A minibinder against a DUF658 domain-containing protein

The target is a DUF658 domain-containing protein, and the sequence used here may represent just one domain of it. Its site has a largely nonpolar helical face, a loop rich in lysine and arginine, and a second helical patch where polar side chains surround a tryptophan.

Target sequence: MSVDKKATMKRIIELTHSENWQEDKEIVAEVQKLGKSMWAEKTKRRTPRKIAIWHGDRILVTGTAEQLSEITGLSKNIIWDRARSLWIDSKGRQFRYVEEK

Starting binder, 87 residues long: SEELEGFIYFVVDLLEYMIEELKKEREDPKVISILENAAEYFKENPGKSEEIKEYVEKALEALEKYKNKPIYRPIHFYLEQLYKELQ

Here is the predicted structure of the unmutated complex.
């Protein structure tokens, strides 16, 4: 089934809106069915996003968050947080996600 | 297993959708960051069950005080389901 993901998510949100929604077995079954309809189409593995460490205009190194964690000693969570926030350290270095094509 | 990885990918899709909704509602940035990091980890490592379990535990802890707020209910429900599947 070609599932409209946005409509499915909105329906899940609607069905779970009541604070006692889990007391209604039919609502719980429908929420579970909606979730199952989505993962039946999603069996493909995904490639990890690459992150680059920049200094000015120059890329110093590129890798996954795990690879950069090994290089820098920073946790993966810190690396993802910095890449999302485009945080610049005191030496002018910055993590950036590599653009996907 | 393929069924578990399929469920994990669904949870990623749910998290990505709900994170955007949480940002629109200006929810707690610390909670959003925890969910974003979990989604990143699950995408990269869908077969690493023990480490996935640690991210799920951290997310559920962060959600505990928000679990009765409607916008968090789908997130909390499916993360609990994933946690049970990882036992």
């Amino acid at each position: 089934m070609s599932v409209d993901k946005k409509a499915t998510m909105k329906r899940i949100i609607e069905l779970t809106h009541s604070e006692n929604w889990q007391e209604d077995k039919e609502i719980v079954a429908e929420v579970q069915k909606l979730g199952k309809s989505m993962w039946a189409e999603k069996t493909k593995r995904r490639t990890p996003r690459k992150i680059a460490i920049w200094h000015g205009d120059r890329i110093l190194v590129t890798g996954t968050a795990e690879q950069l964690s090994e290089i820098t000693g920073l946790s993966k969570n810190i690396i993802w947080d910095r890449a999302r926030s485009l945080w610049i350290d005191s030496k002018g270095r910055q993590f950036r996600y590599v653009e996907e094509k | 297993s393929e069924e578990l990885e399929g469920f994990i990918y669904f949870v990623v899709d749910l998290l990505e959708y709900m994170i955007e909704e949480l940002k629109k509602e200006r929810e707690d940035p610390k909670v959003i960051s925890i969910l974003e990091n979990a989604a990143e980890y699950f995408k990269e490592n869908p077969g690493k069950s023990e480490e996935i379990k640690e991210y799920v535990e951290k997310a559920l802890e962060a959600l505990e005080k928000y679990k009765n707020k409607p916008i968090y209910r789908p997130i909390h429900f499916y993360l609990e389901q994933l946690y049970k599947e990882l036992q």

Binder helices 1 and 4 cover the nonpolar face, including target M9, I13, W21, V31 and W39. Helix 1 also runs beside the basic loop at target R45 and R46, while helix 2 meets the patch around target W80. All complexes described here are modelled, and the binding outcomes are predicted from them rather than measured. Each trial makes replacements in the parent, the best design up to that point, and is judged against it.

Trial 1 makes the replacements E40I and E44Q, and predicted affinity decreases. In the parent's helix 2, E40 forms a salt bridge with target R49 and lies against target W80, while E44 touches target P48. Removing two negative charges near a basic loop may be unfavorable, but the variant cannot be placed reliably, so its contacts are unknown.

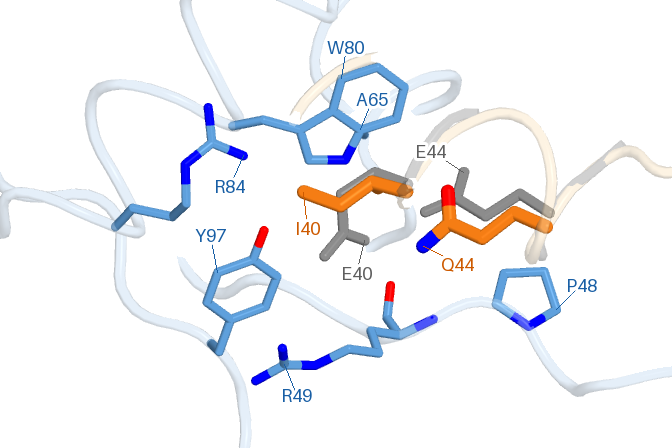
E40I and E44Q laid onto the parent's pose near target P48, R49 and W80, with old side chains gray, new ones orange and target residues blue. Throughout, dashed lines are the polar contacts of just the one model drawn; the description keeps to bonds found in a majority of the models.

Trial 2 combines E5W and G47E, and predicted affinity increases greatly. In binder helix 1, position 5 exchanges its salt bridge to target R45 for tryptophan packing against the same arginine. Binder loop position 47, previously without a lasting contact, now supplies the salt bridge, and binder E44 adds a backbone hydrogen bond to that arginine. Giving it both aromatic and acidic partners plausibly explains the gain. Both replacements are carried forward.

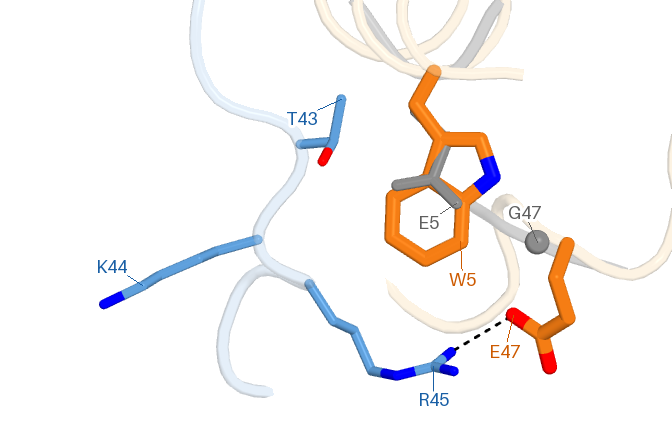
E5W and G47E beside target T43, K44 and R45.

With Y9N and R73V in trial 3, predicted affinity is about unchanged. Binder N9, like the tyrosine before it, hydrogen bonds to the basic loop. In helix 4, V73 gives up the arginine's hydrogen bonds to the backbone of target T16 and H17 but reaches target W21. The exchanges may balance, and the parent stays.

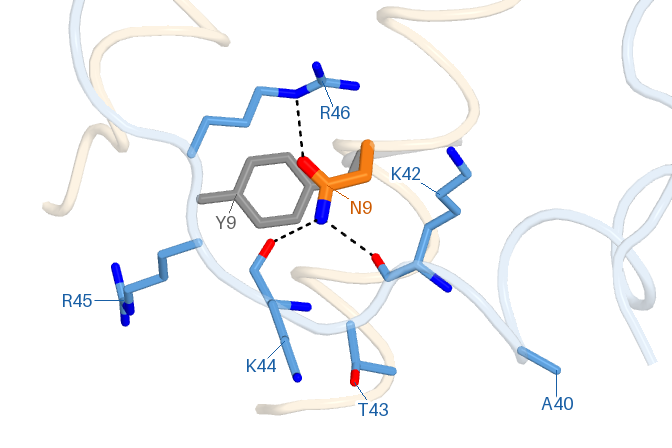
Y9N along the target loop at K42, K44 and R46.

Trial 4 introduces E36Y and E40D, and predicted affinity decreases sharply. Binder E36 had paired with target R84, and binder E40 had rested on target W80. Neither new side chain holds a stable contact, and binder S33 loses its hydrogen bond to target D81, suggesting a general loosening of helix 2.

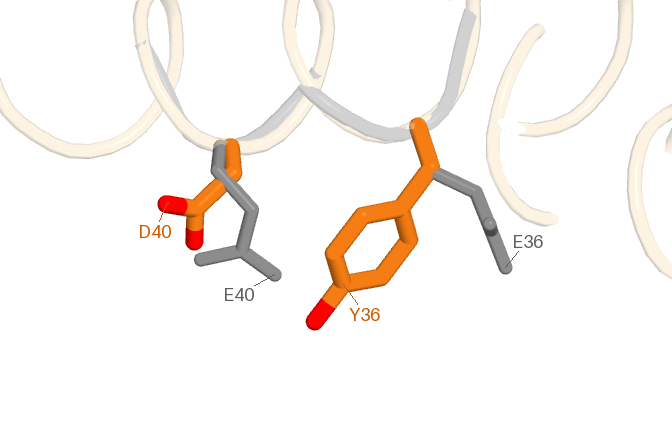
E36Y and E40D, with the parent laid onto the new pose.

In trial 5, Y17F and K43Q together increase predicted affinity. Binder F17 keeps the tyrosine's contacts with target K6 and M9. Binder K43 had placed a positive charge against target R46, whereas neutral Q43 stays in contact and adds a hydrogen bond. Relief of repulsion is a reasonable inference, although binder E40 also gains a hydrogen bond to target Y97 and neither replacement is tested alone. This variant becomes the parent.

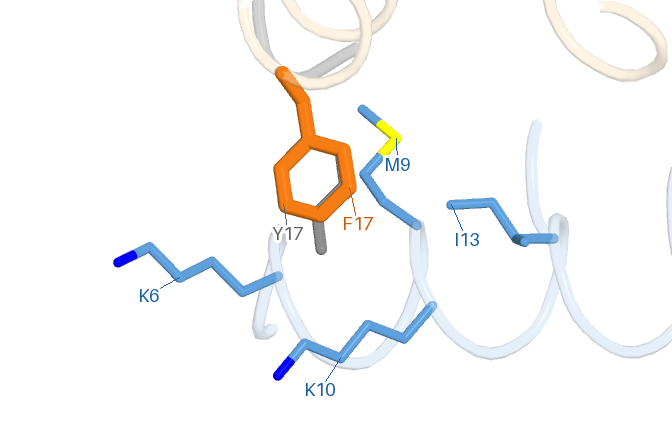
Y17F among target K6, M9, K10 and I13.

Trial 6 pairs Y9E with E40D and brings a large decrease in predicted affinity. Binder E9 forms a salt bridge with target R46 but loses the tyrosine's backbone hydrogen bond there and its packing with target T43 and R45. The shorter binder D40 pairs with target R49 and R84, while binder S33 and N37 lose their hydrogen bonds to target D81. Extra salt bridges apparently cannot make up for the disturbed fit.

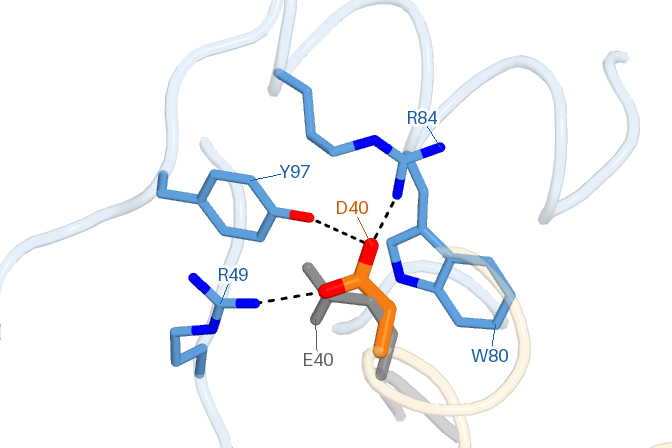
E40D with target R49, W80, R84 and Y97.

Trial 7 tests D13E and M18R in helix 1, and predicted affinity decreases. Binder E13 preserves the salt bridges to target K5 and R46, and binder R18 still touches target I13. Apart from binder F10 parting from target W39, the contacts explain little, though a charge beside nonpolar isoleucine may be costly.

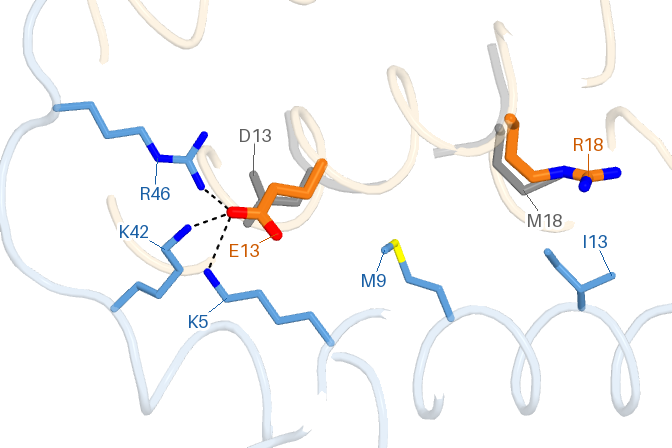
D13E and M18R near target K5, M9, I13 and R46.

For F77W and Y78W in trial 8, predicted affinity increases. In helix 4, W77 retains contact with target W21, V31 and Q32 and extends to Q22. Binder W78 loses the tyrosine's contact with target I12 and its hydrogen bond to the target V31 backbone, but reaches target Q32 and W39. The broader indole rings seem to cover this face more fully, and both enter the parent.

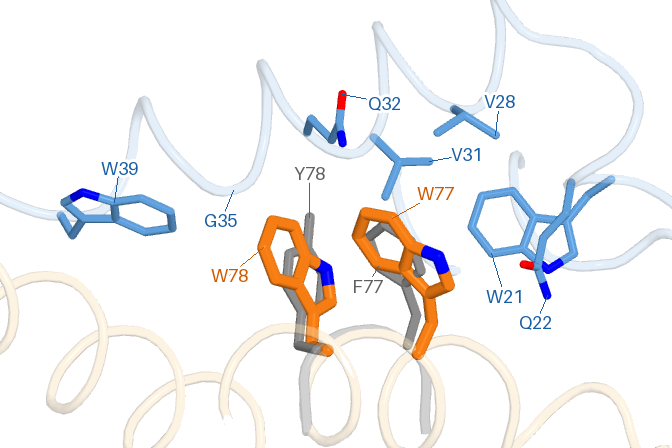
F77W and Y78W against target W21, Q22, V31, Q32 and W39.

Trial 9 makes W5E and M18Y, and predicted affinity decreases steeply. Binder position 5 returns from packing to a salt bridge with target R45, which already has an acidic partner in binder E47. Binder Y18 keeps the methionine's contact with target I13 and hydrogen bonds to the target M9 backbone, but binder F17 loses touch with target I13. Lost aromatic packing and local crowding could both contribute.

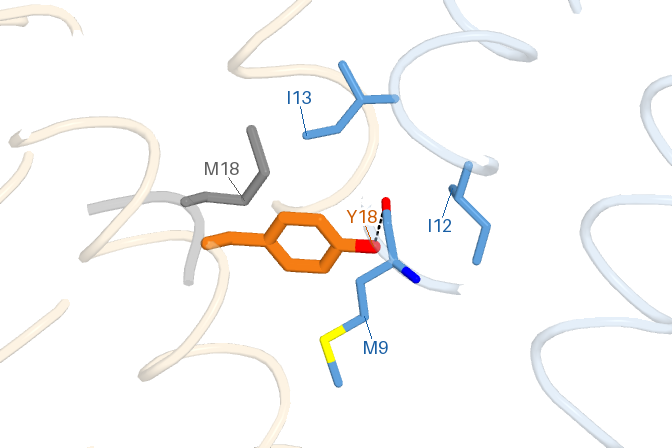
M18Y beside target M9, I12 and I13.

N37W and Q43N, in trial 10, leave predicted affinity much the same. Binder W37 keeps a hydrogen bond to target D81 but lacks the asparagine's contacts with target W80 and R84, and binder N43 only grazes target R46 and R49. A new salt bridge from binder E40 to target R84 may compensate. Neither replacement is kept.

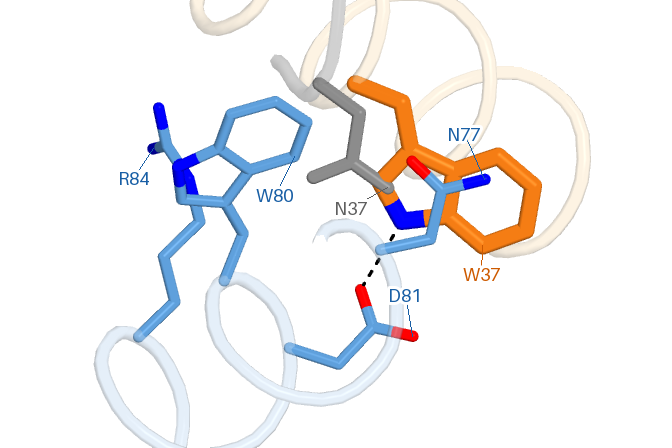
N37W with target N77, W80, D81 and R84.

Trial 11 joins F10Y to E40A, with no appreciable change in predicted affinity. Binder Y10 lies against target G35, M38 and W39, just as phenylalanine does. Binder A40 still touches target W80 but loses the salt bridge to target R49 and the hydrogen bond to target Y97. Those bonds appear dispensable, unless the tyrosine offsets their loss. The parent is retained.

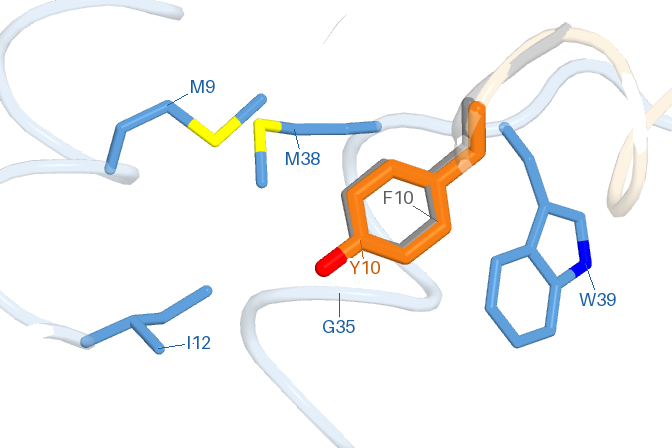
F10Y against target G35, M38 and W39.

With E40F and Q43N in trial 12, predicted affinity decreases. Binder F40 meets target R49, W80 and Y97 without the glutamate's polar bonds, and binder N43 lacks the glutamine's hydrogen bond to target R46. Since variants carrying E40A or Q43N are tolerated elsewhere, the bulky ring is the likelier cause.

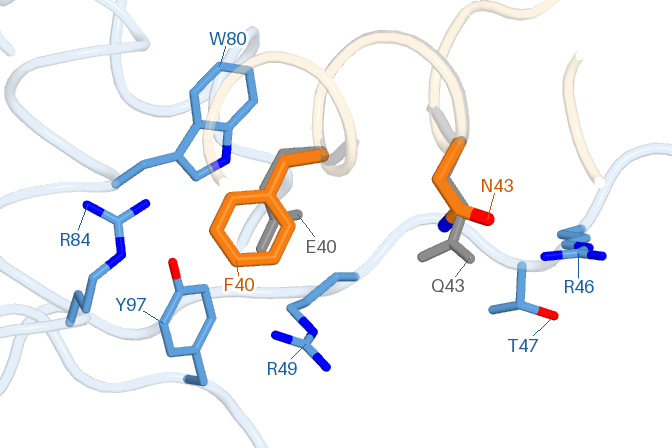
E40F and Q43N near target R46, R49, W80 and Y97.

Trial 13 brings E2N and P46D, and predicted affinity decreases. Binder E2 had only brushed target E41, while P46, in a binder loop, had rested against target R45. Neither new residue keeps a contact, and binder E44 loses its backbone hydrogen bond to that arginine, so the loop may sit less favorably.

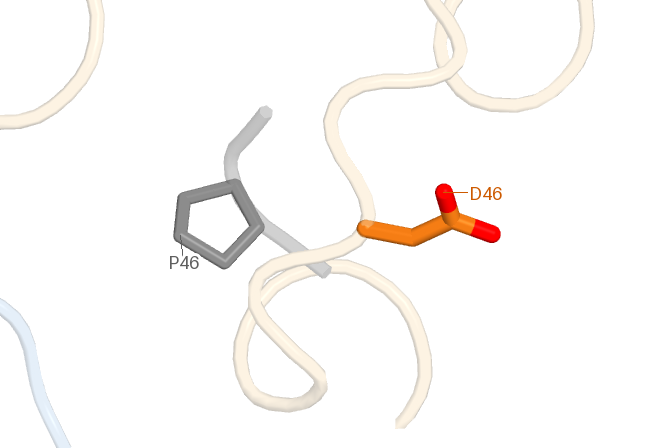
P46D, with the parent superimposed on the new pose.

In trial 14, with E44L and P46L, predicted affinity holds roughly level. Both positions leave target R45: binder L44 settles against target K76 and W80, and binder L46 against target E66. This new packing may repay what is lost, including the contact of binder Q43 with target R46. The parent remains as it is.

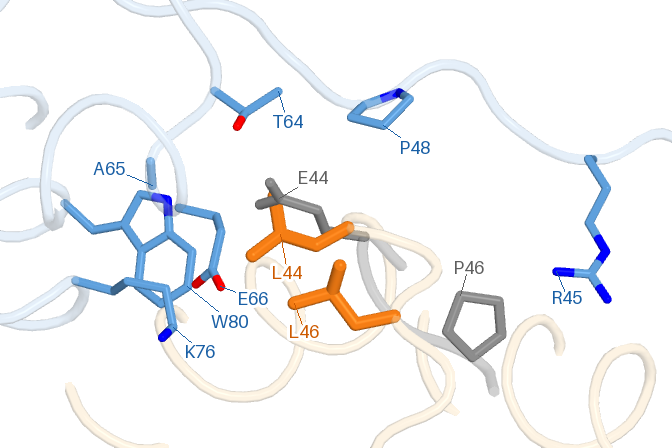
E44L and P46L with target R45, E66, K76 and W80.

Trial 15 combines N37D and W77Y, which decrease predicted affinity. Binder D37 forms a salt bridge with target R84 but loses the hydrogen bond to target D81, whose like charge may repel it. Binder Y77 keeps most of the tryptophan's neighbors and hydrogen bonds to target Q32. Further losses at binder S33, Y41 and Y55 point tentatively to trouble at the polar patch.

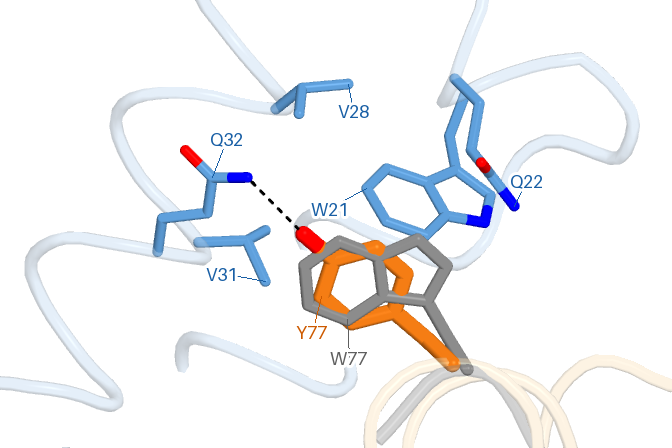
W77Y among target W21, Q22, V31 and Q32.

Trial 16 introduces M18Y and W78F, and predicted affinity decreases. Binder position 18 shifts its contact from target I13 to M9. The smaller binder F78 touches target I12 and V31 but no longer reaches Q32, G35 or W39. Reduced coverage is a plausible cause, though the two effects cannot be separated.

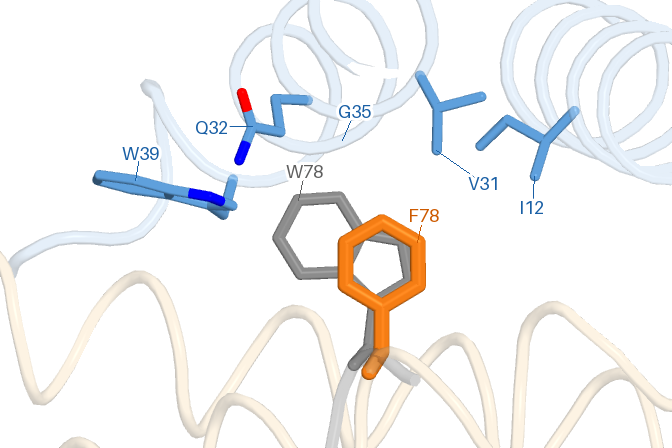
W78F near target I12, V31, Q32, G35 and W39.

With L14A and N37Y in trial 17, predicted affinity decreases greatly. Binder A14 still touches target M9, but with less nonpolar surface than leucine offers. Binder Y37 holds only target D81, losing N77, W80 and R84. Because a variant with tryptophan at this position is tolerated, bulk alone is an unlikely explanation, and the trimmed leucine may share the cost.

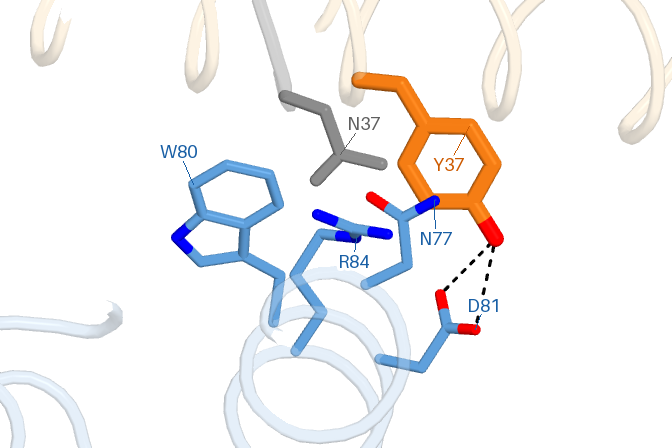
N37Y beside target N77, W80, D81 and R84.

Trial 18 makes F10Q and E40W, giving a large decrease in predicted affinity. Binder Q10 retains target W39 but loses G35 and M38, and puts a polar amide on a nonpolar surface. Binder W40 contacts target R49, W80 and Y97 without the glutamate's polar bonds. Both replacements plausibly mismatch their surroundings.

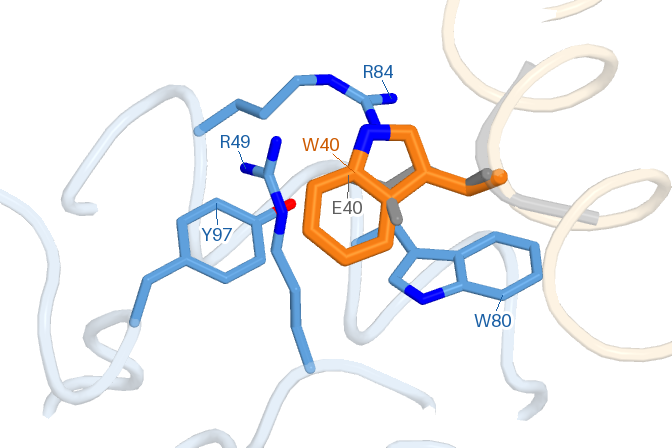
E40W among target R49, W80, R84 and Y97.

The best design overall comes from trial 8 and carries E5W, Y17F, K43Q, G47E, F77W and Y78W. Its predicted affinity is far above that of the start, and its interface is modelled with confidence.

Final sequence: SEELWGFIYFVVDLLEFMIEELKKEREDPKVISILENAAEYFQENPEKSEEIKEYVEKALEALEKYKNKPIYRPIHWWLEQLYKELQ

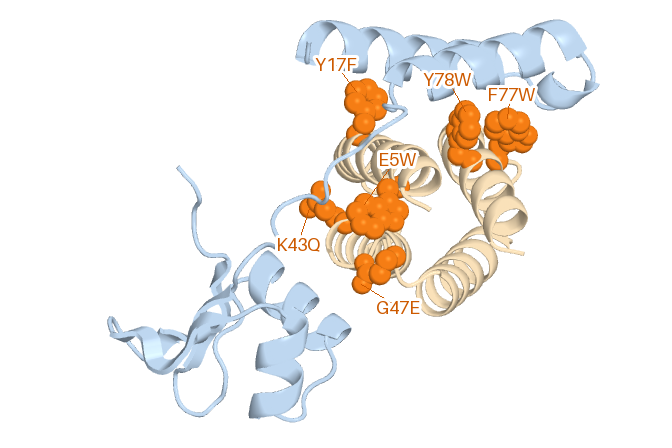
The whole final complex, with the target pale blue, the binder pale orange and side chains that differ from the start as orange spheres.

On the target's nonpolar face, the predictions favor broad hydrophobic coverage: aromatic rings at binder positions 10 and 17, leucine at 14, methionine at 18 and tryptophans at 77 and 78. Along the basic loop they favor mixed chemistry, with binder W5 and E47 sharing target R45, and binder Y9, D13 and neutral Q43 engaging target R46. At the polar patch, they favor keeping binder S33 and N37 bonded to target D81 and binder E36 paired with target R84, with glutamate at binder position 40, although alanine appears tolerable there.

The predictions disfavor aspartate or bulky nonpolar residues at binder position 40, arginine or tyrosine at 18, aspartate at 37 or 46, and glutamate in place of the rings at 5 and 9. Because every trial changes two residues, these individual preferences remain inferences. Together they suggest that added salt bridges suit this basic site when they leave the surrounding packing and hydrogen bonds intact.